# Mutating a minibinder against an archaeal class IV adenylate cyclase

The surface covered on this class IV adenylate cyclase, from a Candidatus Helarchaeota archaeon, runs from a leucine-rich C-terminal helix, across a mixed hydrophobic and charged patch, to the edge of the N-terminal strand. The 71-residue binder meets it with three helices, a loop and a short strand that pairs with the target's.

Target sequence: MFEVEIKAYLDDITSVETRLQQLDAIFQKSIHQSDTYFQHPIRNFAQTDEALRIRISNNQSYLTYKGPKLDSSSKTREELELKIQKPDKTSEILKKLGFSPVLIVTKTRKIYSMDDIIISIDDVDDLGYFIEFELEVTDKEIIPSARDRLISLLNKLGIPKDKLERRSYLELRLLKMLGKL

Starting binder: NSSSEDEELIDQIVAALEKGDMDALFKIIEDNPGNKKIVSIANIALLIIWVRRMEGDDDFDGDDFVVRRRR

Predicted structure:
């Protein structure tokens, strides 16, 4: 399974949503999501190949630990995920134990579908508006045609290619903090 | 040390982040252990690369698409 994805900046959400309706895209749901990653007070998690995150997704919250890969040839790692009721209190406990929040991304995502294409319109705190298209394919040989389908949809929505952005919201968040956008 | 030296180090961090070059980021930290601002920024860049790899680090290409291998 392969996921093929493109993302673009939007100047205006309303015009793109109108065009999505004209193309018979189906509204699925709206998600408010906030991801906060934490650094350990002594270990450098990048060196130890670890991560600790609190994710809030609408009314559900999760504390997730991801441990090191089991070996150099494996993508398998220990993952411990706990559904939590009180993400703010959990964050307080982590801070009292010496963990520090290092990166926060918060967004509201409206999800539409058009056939097998998932379309997300994002309002990302401090970054602005984006649209993402994603499509799953079973074989790497169909990736070029999947790209062509996503480009065709971009053109139908009137989004110019100079609005395309492949960097993640995490990366854009850091670049904006540094004055490099 | 001046804002000019920090700005050069920040530019190096941004370049390493773009390339996914964790070794360059570790070296910046090693070479600047007393510069807490630079160490913090480099560690955030390392986290971004780590998250990128978790989401599908087998993929990509530089033509505005992200391709991730999924299970």

All structures and binding outcomes here are computed, not measured. Each variant is built on the best design so far, the working design, and compared with it.

## p.Glu7Asp/p.Leu17Ala

The p.Glu7Asp/p.Leu17Ala variant is predicted to bind far less avidly than the starting design. Both mutations shorten side chains on the binder's first helix. Asp7 loses the salt bridge to target Lys180, and Ala17 no longer rests against target Glu171. The helix probably loses its purchase, though the two effects cannot be separated here. The starting design stays.

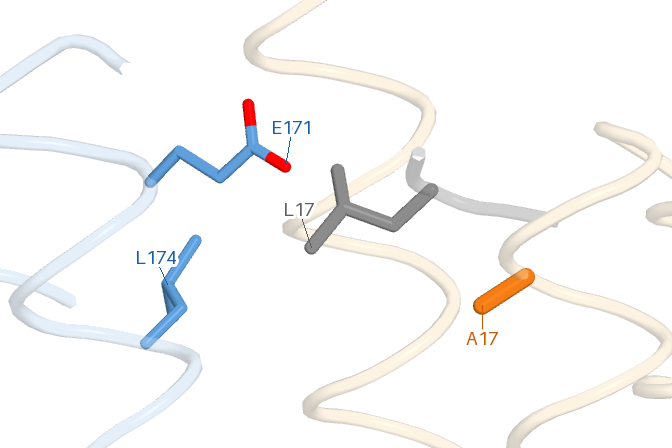
The p.Leu17Ala site, with the old side chain gray, the new one orange, and target Glu171 and Leu174 blue. The close-ups each come from a single predicted structure, whose polar contacts are dashed; some don't hold up in repeat predictions, and the text doesn't count them.

## p.Glu18Ser/p.Asp61Pro

Modelled binding is helped by p.Glu18Ser/p.Asp61Pro, which becomes the working design. Direct contacts explain little: binder position 18 only grazes target Glu171 either way, and loop position 61 goes from brushing target Arg166 to brushing Arg147. Binder Phe65, however, gains a backbone hydrogen bond to target Arg166, so proline may help by restricting the loop's shape.

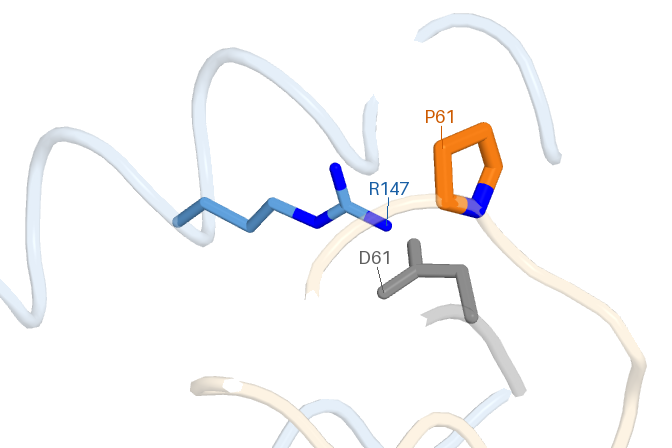
The p.Asp61Pro site beside target Arg147.

## p.Phe26Met/p.Leu47Phe

Once p.Phe26Met/p.Leu47Phe is made, the predicted interaction is undermined, and the pair is dropped. On the binder's second helix, Met26 keeps target Gln47 but loses Ala46. On the third, Phe47 keeps target Tyr37 and trades Leu103 for Val102. Neighbouring binder residues Leu46, Trp50 and Val51 each lose some packing, suggesting that, despite gains elsewhere, the rigid ring disturbs how this helix sits.

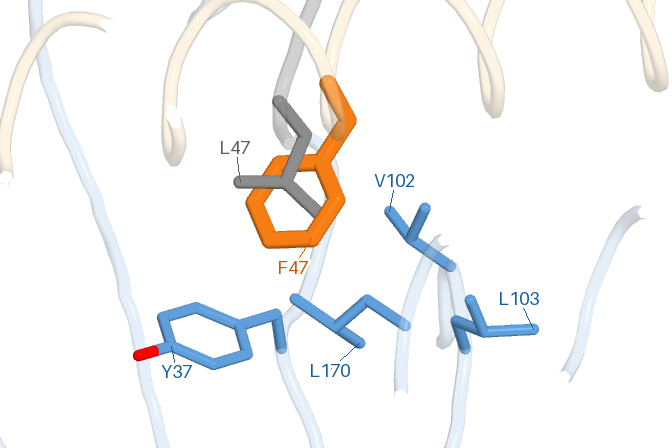
The p.Leu47Phe site among target Tyr37, Val102, Leu103 and Leu170.

## p.Val14Leu/p.Ile41Leu

Introduced into this binder, p.Val14Leu/p.Ile41Leu impairs computed binding and is not kept. Where binder Val14 touches target Leu175, Leu14 also reaches Leu178 and Lys180. Binder position 41 stays against target Leu178, but binder Ile10 loses its own contact there. The new side chains may simply crowd out existing packing.

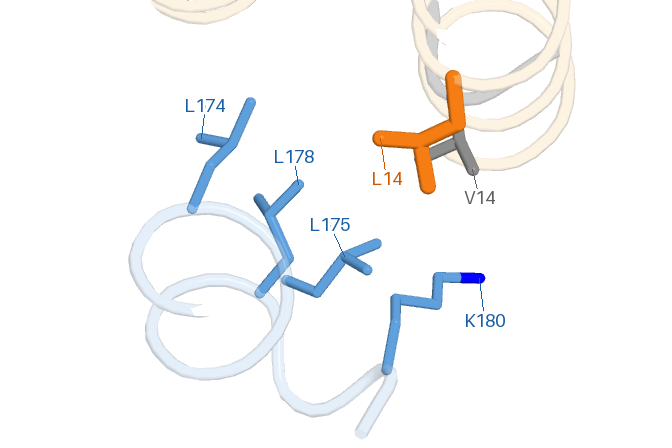
The p.Val14Leu site with target Leu174, Leu175, Leu178 and Lys180.

## p.Phe65Tyr/p.Arg69His

The binder bearing p.Phe65Tyr/p.Arg69His is expected to stick about as well as the working design, which stays. In the binder's loop, Tyr65 keeps target Arg147 and gains Val4, but gives up Ile6, Ile151 and the backbone bond to Arg166. On its strand, His69 still lies against target Phe2, without arginine's positive charge near target Lys75. Gains and losses plausibly cancel.

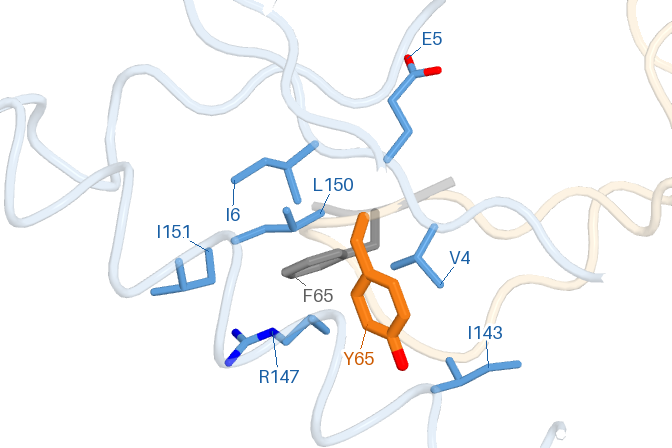
The p.Phe65Tyr site with target residues including Val4, Ile6, Arg147 and Ile151.

## p.Ile10Met/p.Ser18Val

The p.Ile10Met/p.Ser18Val variant is predicted to bind less avidly than the working design and is set aside. On the binder's first helix, Met10 touches target Leu178 as isoleucine does, while Val18 loses only a glancing contact with target Glu171. These small changes do not explain the decline.

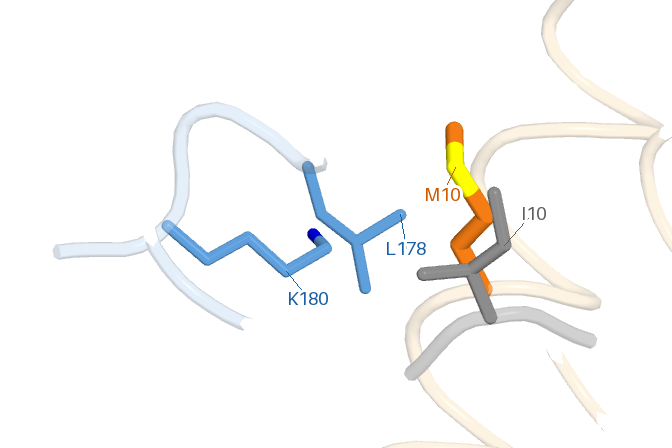
The p.Ile10Met site near target Leu178 and Lys180.

## p.Leu47Tyr/p.Met54Trp

Modelled binding is badly hurt by p.Leu47Tyr/p.Met54Trp, so neither mutation is kept. Binder Tyr47, like phenylalanine earlier, holds target Tyr37 and moves from Leu103 to Val102. Binder Trp54 keeps target Lys66 but exchanges Arg77 for Ala51, and binder Trp50 loses target Lys66. Two additional aromatic side chains are probably too much for this face of the third helix.

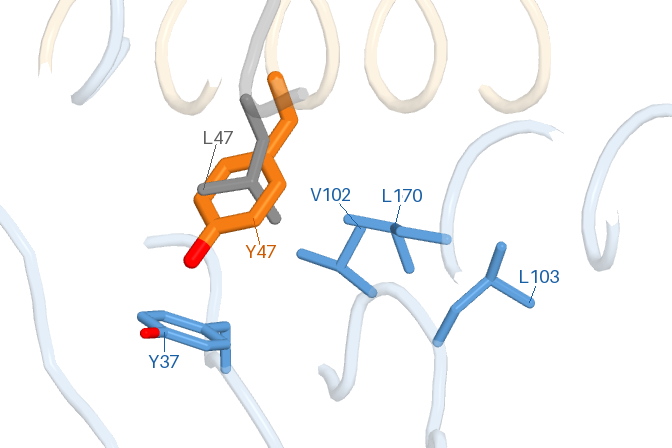
The p.Leu47Tyr site among target Tyr37, Val102, Leu103 and Leu170.

## p.Leu47Ala/p.Trp50Asn

Once p.Leu47Ala/p.Trp50Asn is made, the predicted interaction is strengthened, and both mutations carry forward. Binder Ala47 leaves target Tyr37 and sits against Val102 and Leu103. Binder Trp50 had spread over a largely charged patch and hydrogen-bonded to target Asp49; Asn50 instead touches target Ala46 and bonds to the Glu50 backbone. Binder Met22 and Arg53 also engage target Ala46. Removing bulk may let the helices settle more snugly, though neither mutation can be credited alone.

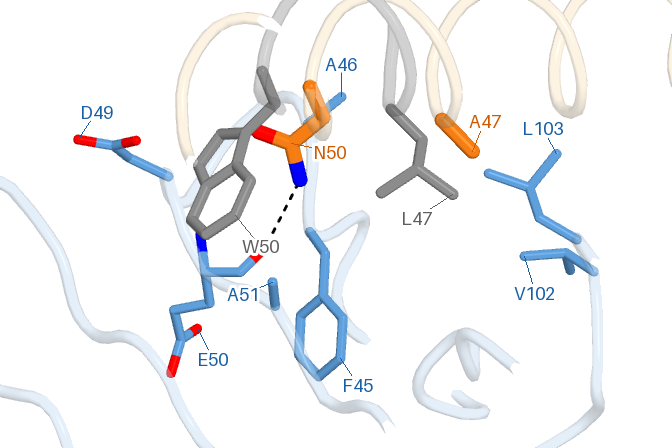
The p.Leu47Ala/p.Trp50Asn sites with target residues including Ala46, Glu50, Val102 and Leu103.

## p.Glu7Val/p.Arg70Lys

Introduced into this binder, p.Glu7Val/p.Arg70Lys has essentially no effect on computed binding and is not adopted. Val7 loses the salt bridge to target Lys180, and Lys70 loses the one to target Glu3 while keeping its packing and backbone pairing with target Met1. Both bridges look dispensable, which points to p.Leu17Ala as the likelier cause of the first variant's decline.

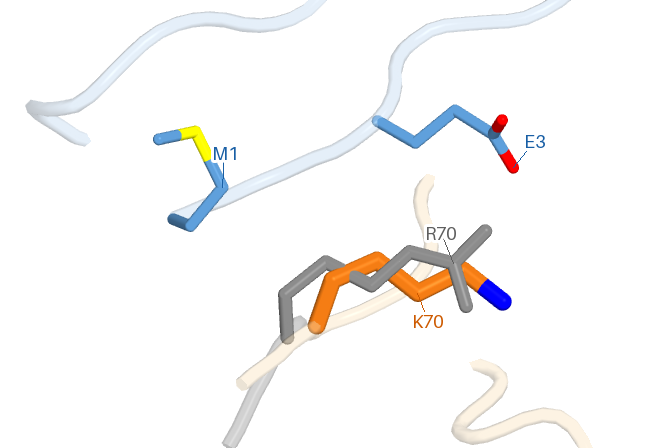
The p.Arg70Lys site beside target Met1 and Glu3.

## p.Val66Ile/p.Arg70Lys

The binder bearing p.Val66Ile/p.Arg70Lys is expected to stick about as well as the working design, which is retained. Both strand positions keep their backbone bonds, to target Glu5 and Met1 respectively, and Lys70 now bridges to target Glu136 instead of Glu3. Pairing through the main chain presumably tolerates such conservative changes.

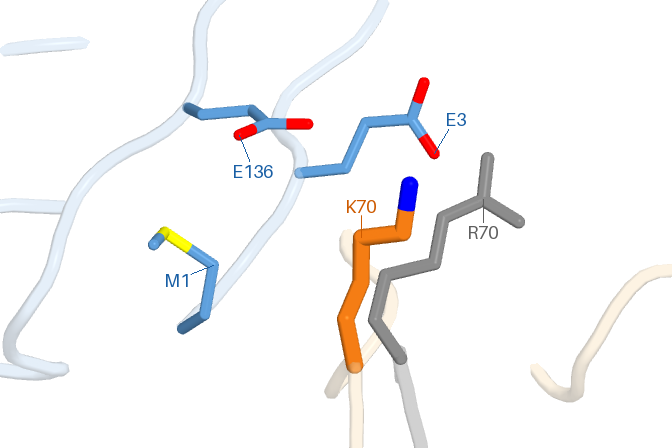
The p.Arg70Lys site with target Met1, Glu3 and Glu136.

## p.Phe26Leu/p.Asp63Tyr

The p.Phe26Leu/p.Asp63Tyr variant is predicted to bind more avidly than the working design and replaces it. Binder Leu26 keeps target Gln47 and loses Ala46, as methionine did. Where binder Asp63 hardly reaches target Arg166, Tyr63 lies against target Ile143 and makes a backbone bond to Arg166, which binder Phe65 gives up. Binder Phe60 moves from target Ile143 to Phe2. Better hydrophobic cover by the loop is a plausible cause, but the mutations are not tested separately.

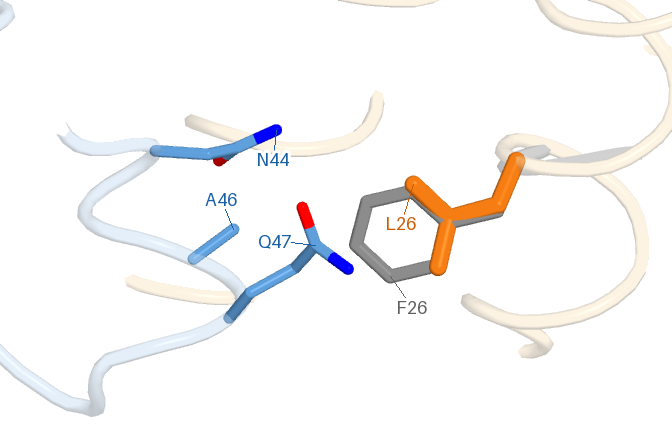
The p.Phe26Leu site near target Asn44, Ala46 and Gln47.

## p.Arg53Glu/p.Phe65Gln

Modelled binding suffers greatly with p.Arg53Glu/p.Phe65Gln, and the pair is discarded. Binder Glu53 loses arginine's salt bridge to target Asp49 and its bond to the target Ala46 backbone. Binder Gln65 loses all the ring's packing against target Val4, Ile143 and Arg147, and the binder shifts position. Reversing a charge beside an aspartate and making a hydrophobic anchor polar could each be costly.

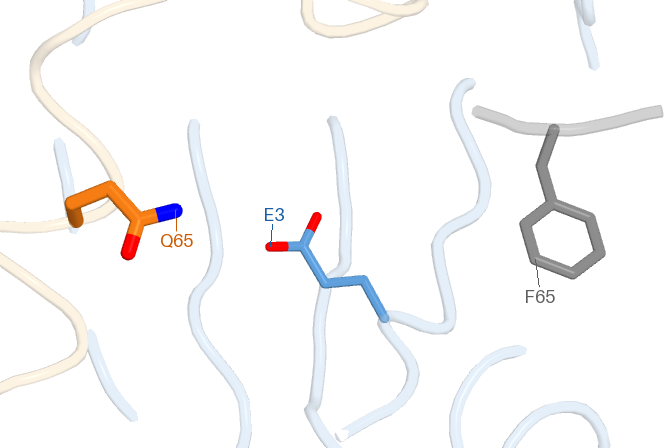
The p.Phe65Gln site with target Glu3, the old binder superimposed on the new pose.

## p.Glu55Asn/p.Asp59Glu

Once p.Glu55Asn/p.Asp59Glu is made, the predicted interaction is about as strong as in the working design, which stands. Binder Asn55 forfeits salt bridges to target Arg53 and Lys66, while Glu59 keeps the loop's bridge to target Lys75 and adds packing there. The lost bridges may be worth little, since pairing charges costs them some hydration.

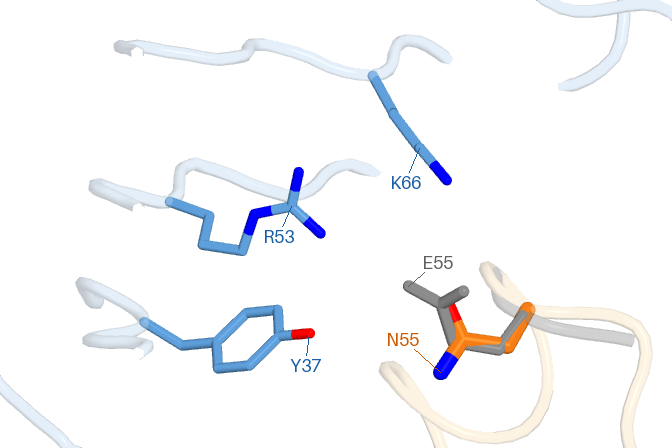
The p.Glu55Asn site with target Tyr37, Arg53 and Lys66.

## p.Ala47Met/p.Glu55Arg

Introduced into this binder, p.Ala47Met/p.Glu55Arg leaves computed binding about unchanged and is not carried forward. Arg55 loses the bridges to target Arg53 and Lys66. Met47 keeps target Val102 and swaps Leu103 for Tyr37, giving it the same partners as the aromatic replacements. Any trouble with those rings therefore seems to lie in their rigid bulk, which flexible methionine avoids.

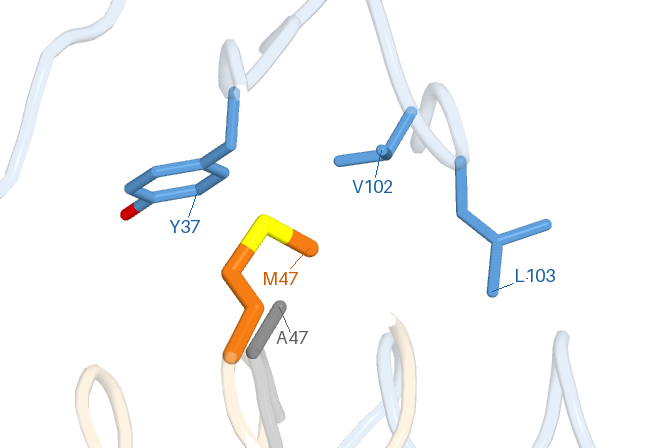
The p.Ala47Met site among target Tyr37, Val102 and Leu103.

## p.Ala45Pro/p.Met54Ile

The binder bearing p.Ala45Pro/p.Met54Ile is expected to stick far worse than the working design and is dropped. Pro45 makes fuller contact with target Leu174 than alanine does, and Ile54 keeps all of methionine's partners except target Asp49. The contacts hardly account for so large a loss. Proline lacks the amide hydrogen that helical bonding needs, so it may destabilize the third helix.

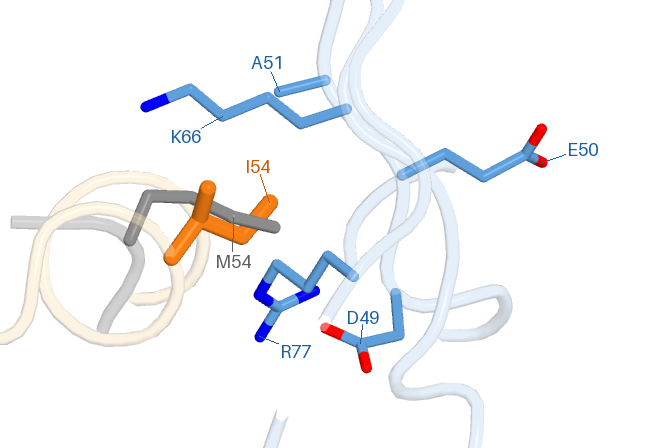
The p.Met54Ile site with target Asp49, Glu50, Ala51, Lys66 and Arg77.

## p.Arg52Lys/p.Met54Gln

The p.Arg52Lys/p.Met54Gln variant is predicted to bind about as well as the working design and does not replace it. Binder Lys52 preserves the salt bridge to target Glu171. Binder Gln54 loses much of methionine's packing but keeps target Arg77 and hydrogen-bonds to Asp49, apparently a fair exchange on this polar patch.

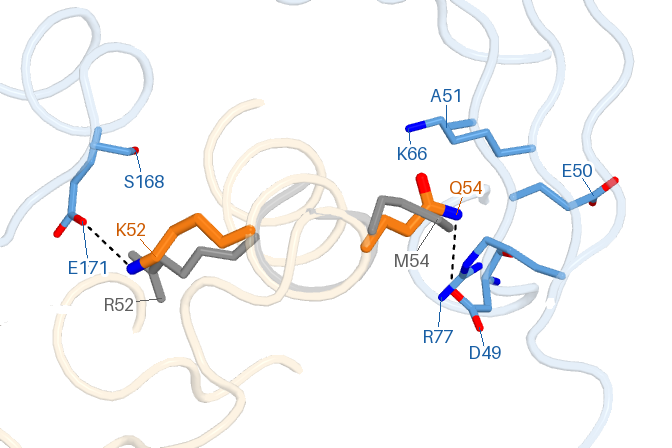
The p.Arg52Lys/p.Met54Gln sites with target residues including Asp49, Arg77 and Glu171.

## The resulting design: p.Glu18Ser/p.Phe26Leu/p.Leu47Ala/p.Trp50Asn/p.Asp61Pro/p.Asp63Tyr

The best design overall combines the three retained pairs. It is predicted to bind far better than the start, and its interface is modelled with confidence.

Final binder: NSSSEDEELIDQIVAALSKGDMDALLKIIEDNPGNKKIVSIANIALAIINVRRMEGDDDFPGYDFVVRRRR

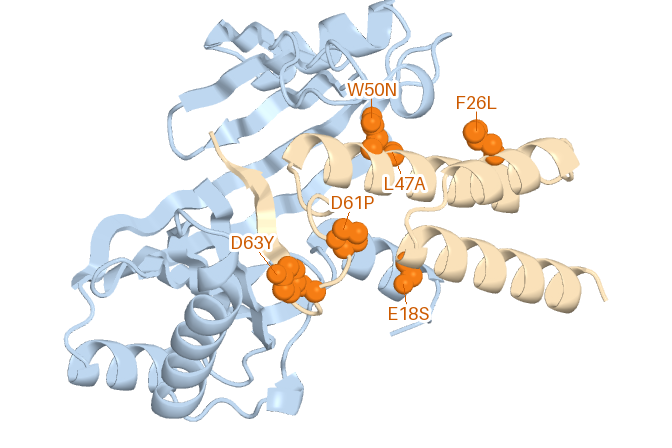
The final complex, with the target pale blue, the binder pale orange and side chains that differ from the start as orange spheres.

## What this target wants from a binder

Because the mutations come in pairs, preferences at single positions are inferences. Along the target's C-terminal helix, the predictions favor keeping the binder's aliphatic Ile10, Val14, Leu17, Ile41, Ile44 and Ile48, with a positive residue at 52 facing target Glu171.

On the binder's third helix, they favor a small or flexible residue at 47, a compact hydrogen-bonding residue at 50, and Arg53 opposite target Asp49. Methionine or glutamine serves at binder position 54. In the binder's loop, they favor Pro61 and aromatic rings at 63 and 65, covering target Val4, Ile143 and Arg147. The following strand pairs with the target's backbone and accepts conservative changes, while salt bridges from binder positions 7, 55 and 70 appear optional.

The predictions argue against aromatic bulk at binder position 47, proline within the third helix, trimming Leu17, and reversing the charge at 53 while removing the ring at 65.